Biochemist: The target is small ribosomal subunit protein bS6, a component of the bacterial ribosome, and the binder is a nanobody.

The target sequence is: MYIIRPDIDKAEYEQVTARYEQAIKENGGNVKEVDEWGTRPFAYEIDHYDKGYYVLMTFTLDTTKLPALEERFKLDERVLRHQVVRLEEQASVPSQAAAA

The starting nanobody is: QVQLQESGGGLVQAGGSLRLSCTTSGFTFSVYNISWFRQAPGEEREFVGAINWILGLTDYADSVKGRFTISRDNAKNTFYLQMNSLKTEDTAVYYCARKFRRSRGPVYYVWGQGTQVTVSS

Here is the predicted structure of the unmutated complex.
């Protein structure tokens, strides 16, 4: 997941999502879904913003490539927060991959 | 074959409560998002609410805010719609759906068969 600044226009939201889709592809991965939830309020401010634009991107990627992806997120001034979690297969007890 | 199956519909008095279930099966990964819609006779299908469990976000139509709550079974493939303070205008067939959007593709839904909810005065 990643959260984009609320003060950019719709075309720039698409540029941000396209950038990270391309980053997955460039590293030999595949983007499965991009689920945009739009602008939502925070419980408290992040970088002086009280809201952000939520995106959930699901993808496949070699785990050795994750550090480079996370560094791109950290350096992007348009991205307020990001988190990578592993999806759980259906037919088992759901759990978040907090240790992944 | 991916499948969504609603249950728990029925007849209830105005001011009453009802809980609908949406059971998901045939997906490769645990379903993290579900939307609820409803359709009254002669009307278009109306958005009721949605949950994304990974984002920790819910969204509700204004007509149901504060009365309806979406949740998920922690261990399972089942989502719930808790409907409280029901009104006669809540009478409809209720559908659960999973939203899909591929990279740079159109949005589409996988729909359940629907469950009838009838609220009597």
């Amino acid at each position: 997941m990643y959260i984009i600044r609320p003060d950019i226009d719709k075309a720039e939201y698409e540029q941000v999502t396209a950038r990270y889709e391309q980053a997955i592809k460039e590293n030999g991965g595949n983007v499965k879904e991009v689920d945009e939830w739009g602008t939502r309020p925070f419980a408290y401010e992040i970088d002086h913003y009280d809201k952000g634009y939520y995106v959930l991107m699901t993808f496949t990627l070699d785990t050795t490539k994750l550090p480079a992806l996370e560094e791109r997120f950290k350096l992007d001034e348009r991205v307020l927060r990001h988190q990578v979690v592993r999806l759980e297969e259906q037919a088992s007890v759901p759990s978040q991959a907090a240790a992944a | 074959q991916v499948q969504l199956q609603e249950s728990g519909g029925g007849l209830v008095q105005a001011g009453g409560s009802l809980r609908l279930s949406c059971t998901t099966s045939g997906f490769t990964f645990s379903v993290y998002n579900i939307s609820w819609f409803r359709q009254a006779p002669g009307e278009e299908r109306e958005f009721v609410g949605a949950i994304n469990w990974i984002l920790g976000l819910t969204d509700y139509a204004d007509s149901v805010k504060g009365r309806f709550t979406i949740s998920r079974d922690n261990a399972k493939n089942t989502f719930y719609l808790q409907m409280n303070s029901l009104k006669t205008e809540d009478t409809a067939v209720y559908y659960c759906a999973r939203k899909f959007r591929r990279s740079r593709g159109p949005v589409y839904y996988v729909w359940g068969q629907g469950t009838q909810v009838t609220v009597s005065s």

Where is the site?

Structural biologist: It spans the target's beta strands, a helix and a loop near the C-terminus, mixing hydrophobic side chains with many acidic ones. All structures and outcomes here are computed predictions, untested by experiment. Numbering runs sequentially along each chain and follows no antibody scheme.

Biochemist: Each step mutates the current lead, meaning the best design so far. What does Asp59→Tyr in CDR2 do to the starting nanobody?

Structural biologist: It is predicted to impair binding. Asp59 lies against the target's Arg40 and forms a salt bridge with it. Tyrosine is bulkier and uncharged, so losing that pairing is a likely cause, although the mutant cannot be placed reliably on the target.

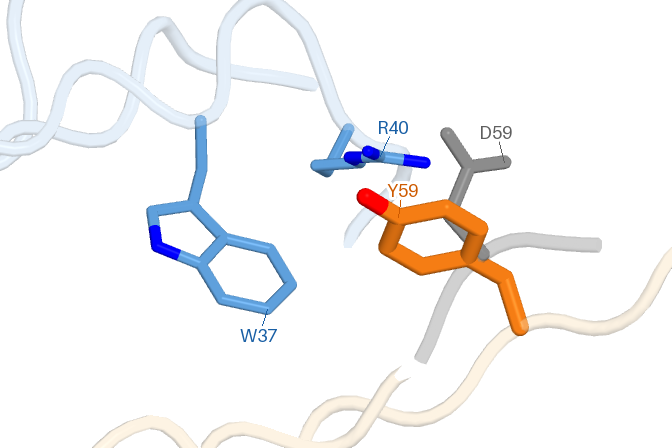
Asp59→Tyr beside target Trp37 and Arg40, with the old side chain gray, the new one orange and target residues blue. Only one of the repeated predictions is pictured each time, with dashes for its possible hydrogen bonds; the description keeps to bonds found in a majority of the models.

Biochemist: And Asp59→Leu at the same position?

Structural biologist: Predicted binding is much weaker, and the arrangement of the complex is again uncertain. Leucine is closer to aspartate in shape but offers target Arg40 neither a charge nor a hydrogen bond partner. Both substitutions point to a need for the carboxylate, so Asp59 stays.

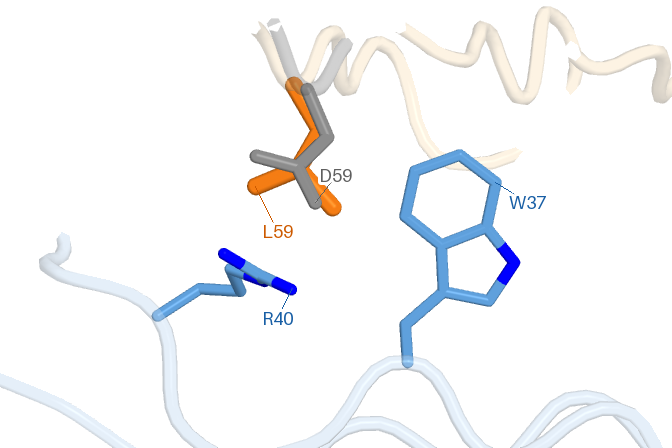
Asp59→Leu with target Trp37 and Arg40.

Biochemist: What about Arg98→Asp in CDR3?

Structural biologist: The modelled interaction gets far weaker. Arg98 makes a salt bridge with Glu33 on a target strand. No dependable structure emerges for the mutant, but reversing the charge would be expected to turn that attraction into repulsion.

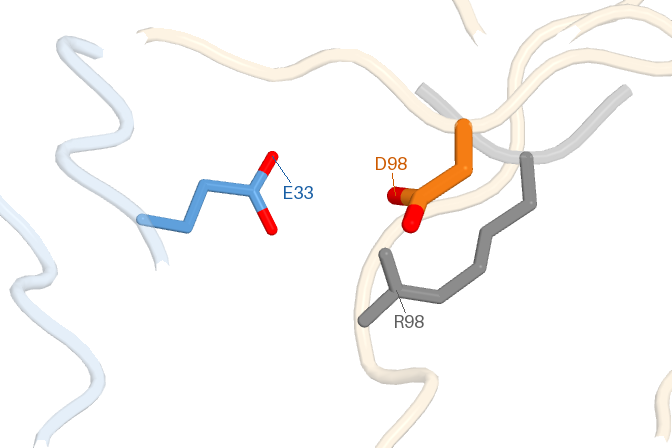
Arg98→Asp with target Glu33.

Biochemist: Further along CDR3, how does Arg104→Ile fare?

Structural biologist: Predicted binding is weaker. Arg104 pairs with Glu21 on the target's helix, a salt bridge that a short, nonpolar isoleucine cannot make. That is the probable cost, though the mutant's own contacts are uncertain.

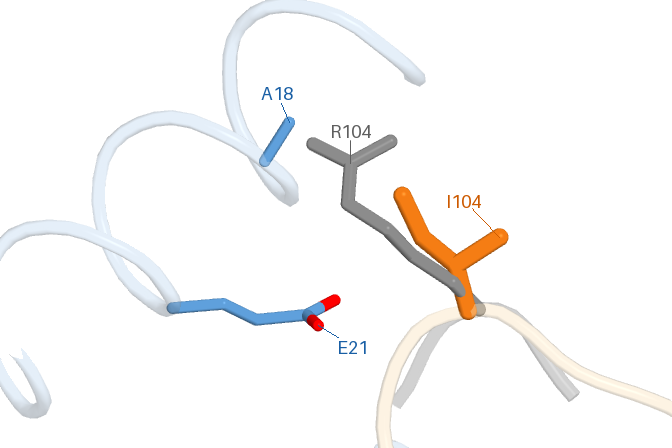
Arg104→Ile near target Ala18 and Glu21.

Biochemist: And Arg102→Gln, in the same loop?

Structural biologist: Predicted binding is essentially unchanged. Arg102 only grazes target Lys32, and glutamine just brushes Lys32 and Glu33, so there is no salt bridge to lose. Elsewhere, the binder's framework Lys76 comes to rest against target Glu88, without evident benefit. The mutation is not kept.

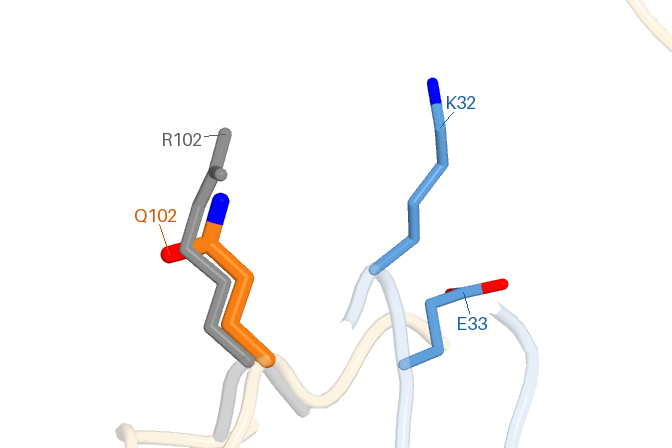
Arg102→Gln alongside target Lys32 and Glu33.

Biochemist: Over in CDR1, what happens with Phe29→Leu?

Structural biologist: The modelled interaction stays about as strong. Either side chain nestles against Leu87 and Glu89 in the target's loop, suggesting that this packing does not require an aromatic ring. Binder Asn77 also meets target Gln90, and binder Arg104 gains hydrogen bonds to target Thr17 and the Glu14 backbone, but these bring no net gain. The starting design remains the current lead.

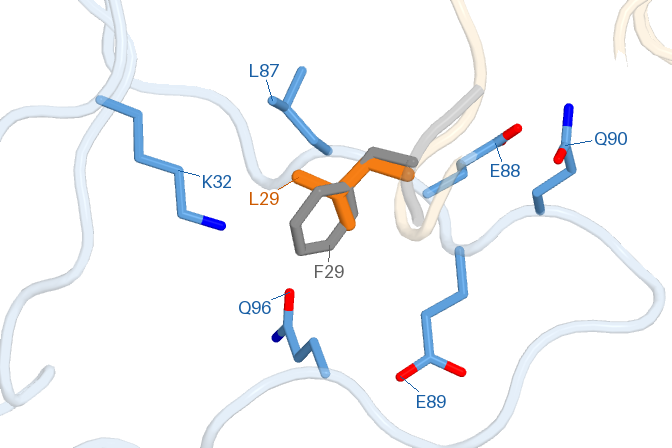
Phe29→Leu among target residues including Leu87, Glu88, Glu89 and Gln90.

Biochemist: What does Trp53→Val do in CDR2?

Structural biologist: It is predicted to improve binding, and this variant becomes the current lead. Neither residue keeps a consistent contact with the target. Elsewhere, binder Lys76 settles against target Glu88, while binder Lys99 loses its salt bridge to target Asp35. A smaller side chain might let the loop sit more comfortably, but the contacts do not explain the gain.

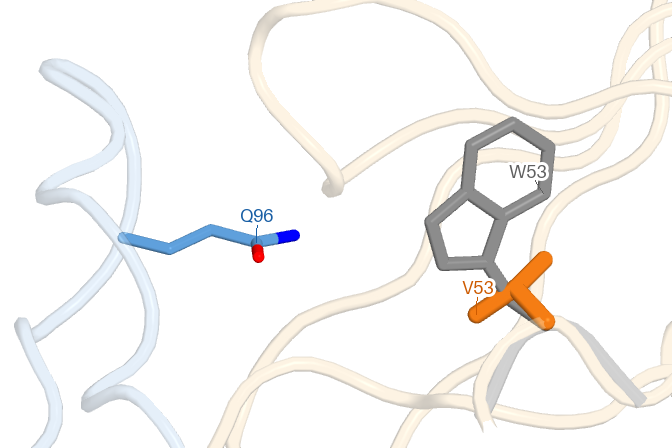
Trp53→Val with target Gln96.

Biochemist: With Val53 in place, what about Arg98→Glu?

Structural biologist: Predicted binding falls sharply. Glutamate reaches further than aspartate, yet it too puts a negative charge where arginine pairs with target Glu33. The mutant has no trustworthy placement, but the extra length evidently cannot make up for the reversed charge.

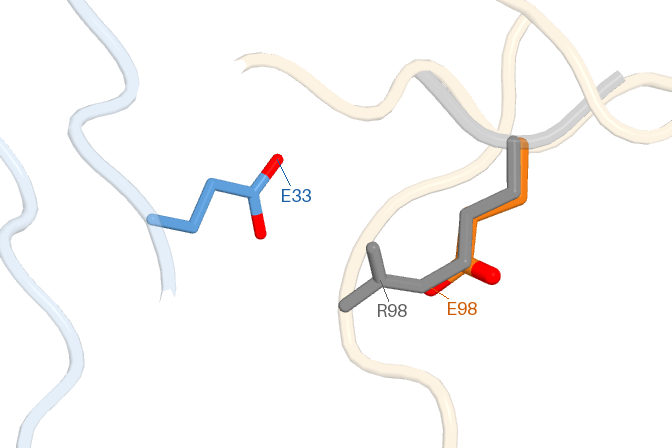
Arg98→Glu with target Glu33.

Biochemist: How about Leu57→Phe in CDR2?

Structural biologist: The modelled interaction gets weaker. Leu57 fits against the target's Trp37, Arg40 and Tyr54. Phenylalanine is also hydrophobic, but its larger, flat ring may suit that surface less well. This is an inference, since the mutant's geometry is unresolved.

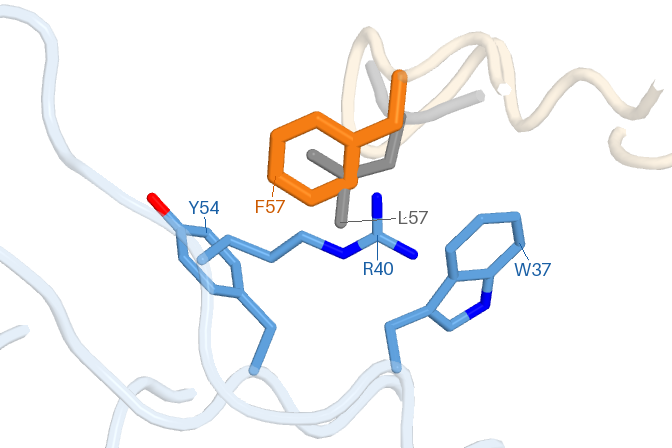
Leu57→Phe beside target Trp37, Arg40 and Tyr54.

Biochemist: Back in CDR3, what comes of Arg102→Trp?

Structural biologist: There is no appreciable change in predicted binding. In the current lead, Arg102 donates a hydrogen bond to the backbone of target Val31, whereas tryptophan leans on target Lys32. Binder Arg104 adds a hydrogen bond to Thr17 and contact with Ala18 on the target's helix. These exchanges seem to balance out at a tolerant position, and Arg102 is retained.

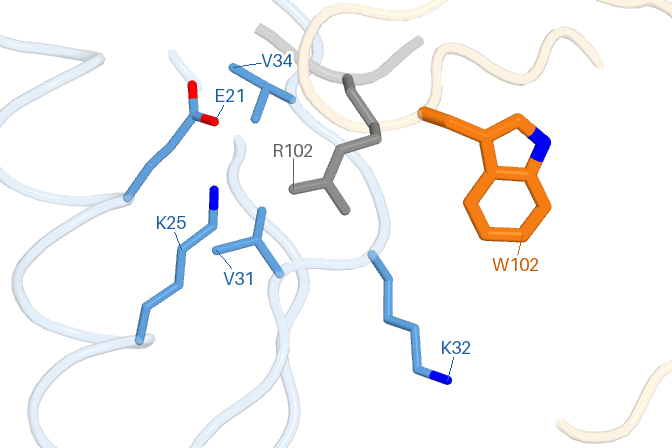
Arg102→Trp with target Glu21, Lys25, Val31, Lys32 and Val34.

Biochemist: And nearby, Phe100→Ile?

Structural biologist: Predicted binding is stronger, so Ile100 joins Val53 in the current lead. Like phenylalanine, isoleucine rests against target Glu33, but now the neighbouring binder residue, Arg101, also packs against target Val34. Arg101 already shares a backbone hydrogen bond with that valine, so the more compact side chain may help CDR3 lie snugly along the target's strand.

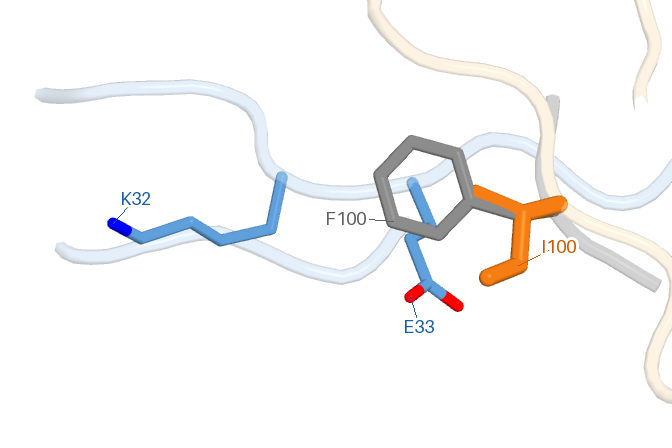
Phe100→Ile next to target Lys32 and Glu33.

Biochemist: What is the effect of Ile54→Leu in CDR2?

Structural biologist: This mutation is predicted to impair binding. Both isomers contact target Leu56, but with leucine, binder Thr24 and Gly26 lose hydrogen bonds to target Gln90, and binder Ile100 comes away from target Glu33. Moving the side chain's branch point may shift how the whole nanobody sits, with effects well beyond CDR2. Ile54 stays.

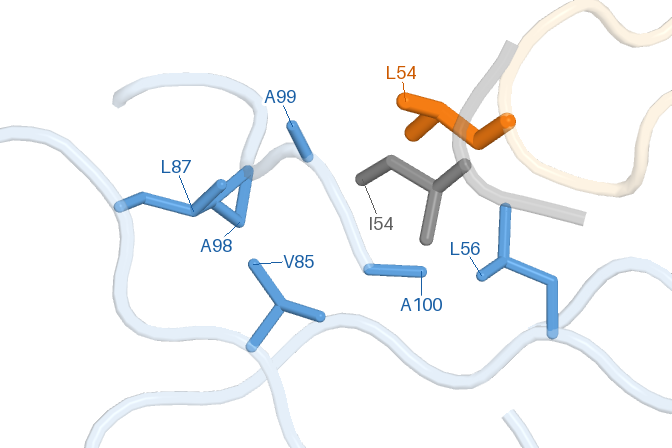
Ile54→Leu among target residues including Leu56, Val85 and Leu87.

Biochemist: How does Tyr32→Leu in CDR1 turn out?

Structural biologist: The modelled interaction becomes much weaker. Tyr32 hydrogen-bonds to target Glu33 while lying against target Leu56 and Thr58, so its polar tip and broad ring suit a place where charged and nonpolar surfaces meet. Leucine lacks both the hydroxyl and the reach, which plausibly explains the loss, though its contacts cannot be assigned with confidence.

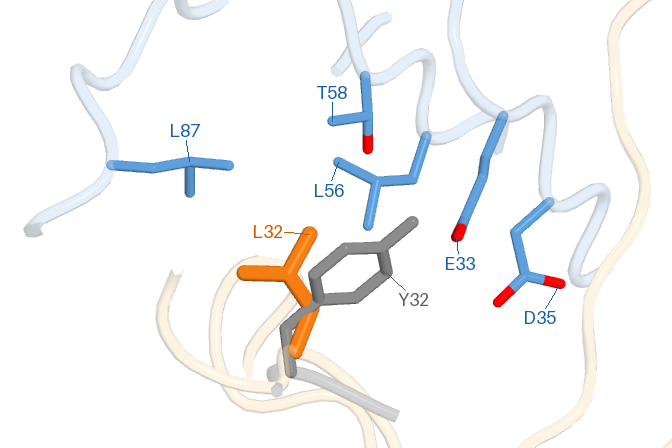
Tyr32→Leu with target Glu33, Asp35, Leu56, Thr58 and Leu87.

Biochemist: Returning to CDR2, what about Leu57→Pro?

Structural biologist: Predicted binding is far weaker, with no reliable picture of the complex. Proline probably cannot cover the target's Trp37, Arg40 and Tyr54 as leucine does. It also restricts the backbone and removes an amide hydrogen, which could distort CDR2. Together with the phenylalanine result, this suggests that shape matters here as well as hydrophobicity.

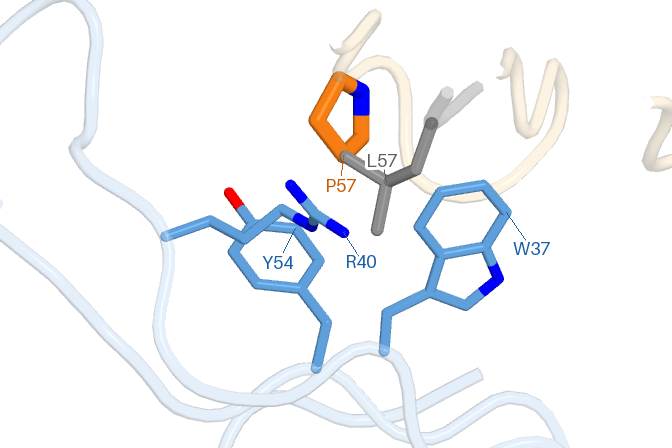
Leu57→Pro beside target Trp37, Arg40 and Tyr54.

Biochemist: What does Phe27→Trp do in CDR1?

Structural biologist: The modelled interaction gets stronger, and Trp27 is carried forward with Val53 and Ile100. Both the old and new residues hydrogen-bond to target Gln90 through their backbone, so the contacts leave the improvement unexplained. The larger ring might support the shape of CDR1, but that is conjecture.

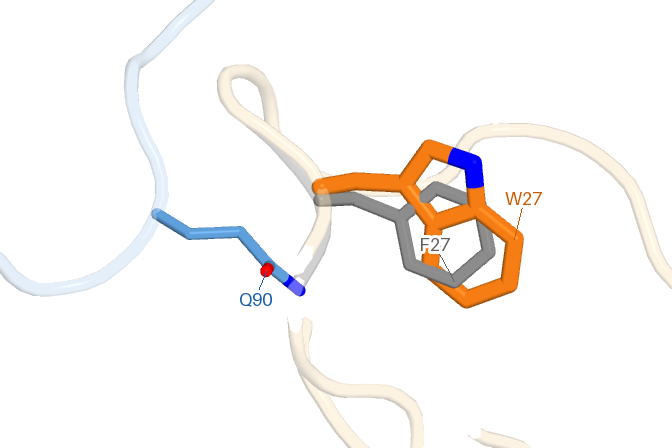
Phe27→Trp with target Gln90.

Biochemist: On that background, how does Arg98→Tyr fare?

Structural biologist: It is predicted to impair binding severely. Tyrosine cannot reproduce the salt bridge to target Glu33, and the mutant's position on the target is uncertain. Since a neutral residue is also very costly, repulsion alone is unlikely to explain the results here. The common thread is the loss of arginine's long, positively charged side chain.

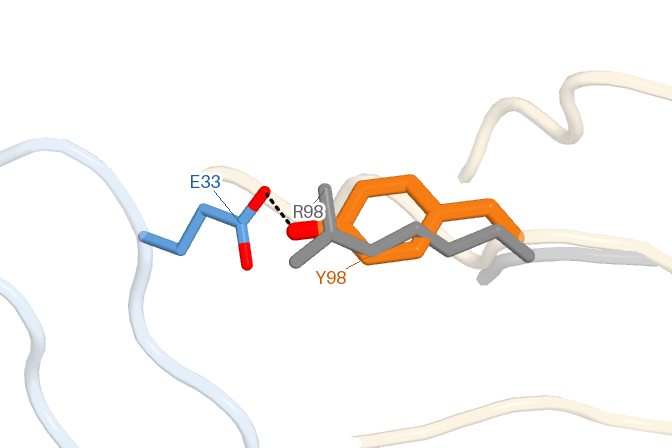
Arg98→Tyr with target Glu33.

Biochemist: What happens with Ser30→Gly in CDR1?

Structural biologist: Predicted binding weakens greatly. Ser30 forms a backbone-to-backbone hydrogen bond with target Glu88, whereas glycine merely skims target Gln90. Binder Thr24, Gly26 and Trp27 also lose their hydrogen bonds to Gln90. Glycine has the backbone atoms needed for the original bond, so its flexibility may be what loosens this stretch. New hydrogen bonds from binder Ser103 to target Lys25 and from the binder's Arg104 backbone to target Glu21 do not compensate.

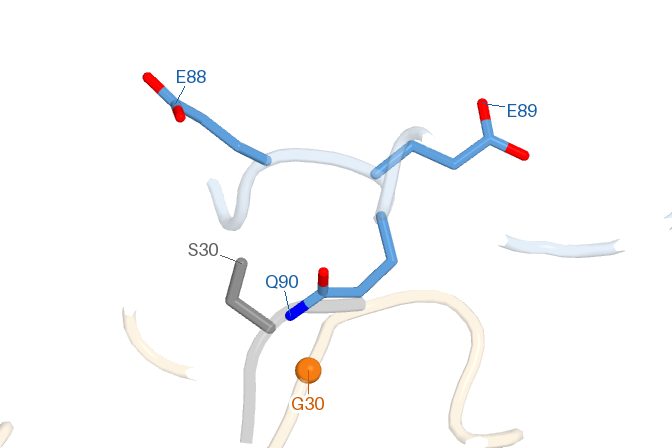
Ser30→Gly alongside target Glu88, Glu89 and Gln90.

Biochemist: And Arg104→Pro in CDR3?

Structural biologist: The modelled interaction is far weaker. In the current lead, Arg104 lies along target Glu21, forms a salt bridge with it and hydrogen-bonds to target Thr17. Proline manages only a glancing contact with target Lys25. Like isoleucine, it removes the positive charge, and its rigid backbone may disturb the loop as well. Arg104 stays.

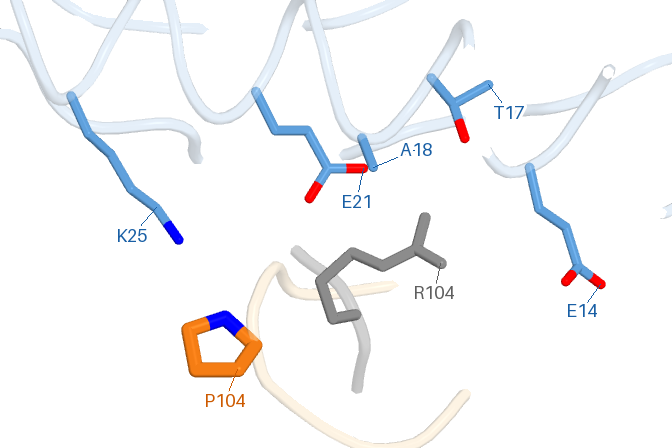
Arg104→Pro with target Glu14, Thr17, Ala18, Glu21 and Lys25.

Biochemist: Which design comes out best overall?

Structural biologist: The one combining Phe27→Trp, Trp53→Val and Phe100→Ile. Its predicted binding is much stronger than the starting nanobody's, and its interface is modelled with confidence.

Its sequence is: QVQLQESGGGLVQAGGSLRLSCTTSGWTFSVYNISWFRQAPGEEREFVGAINVILGLTDYADSVKGRFTISRDNAKNTFYLQMNSLKTEDTAVYYCARKIRRSRGPVYYVWGQGTQVTVSS

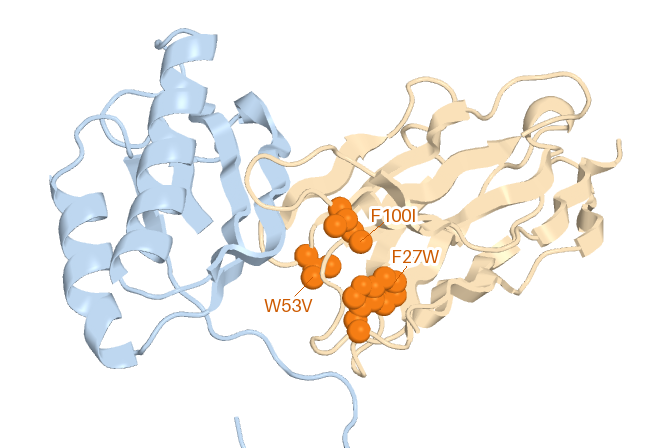
The whole final complex, with the target pale blue, the binder pale orange and the side chains that differ from the start as orange spheres.

Biochemist: So what does this target want from a binder?

Structural biologist: The predictions favor complementary charges around a closely fitted hydrophobic patch. On the binder, Arg98 and Arg104 pair with target Glu33 and Glu21, and Asp59 pairs with target Arg40. Binder Arg101 and Lys76 add salt bridges to target Glu36 and Glu88, although no step varies them. The binder's aliphatic Ile54, Leu55 and Leu57 cover the patch formed by target Trp37, Tyr54 and Leu56, while binder Tyr32 supplies a ring and a hydrogen bond at its edge. CDR1 holds the target's Glu88 to Gln90 stretch largely through backbone hydrogen bonds, with serine preferred to glycine at binder position 30.

The predictions also favor tryptophan at binder position 27 and the smaller, branched valine and isoleucine at 53 and 100, even though none gains a new target partner of its own. Positions 29 and 102 tolerate the replacements tried. The changes to avoid are removing or reversing the charges at 59, 98 and 104, reshaping the side chains at 32, 54 and 57, and introducing proline at 57 or 104 or glycine at 30.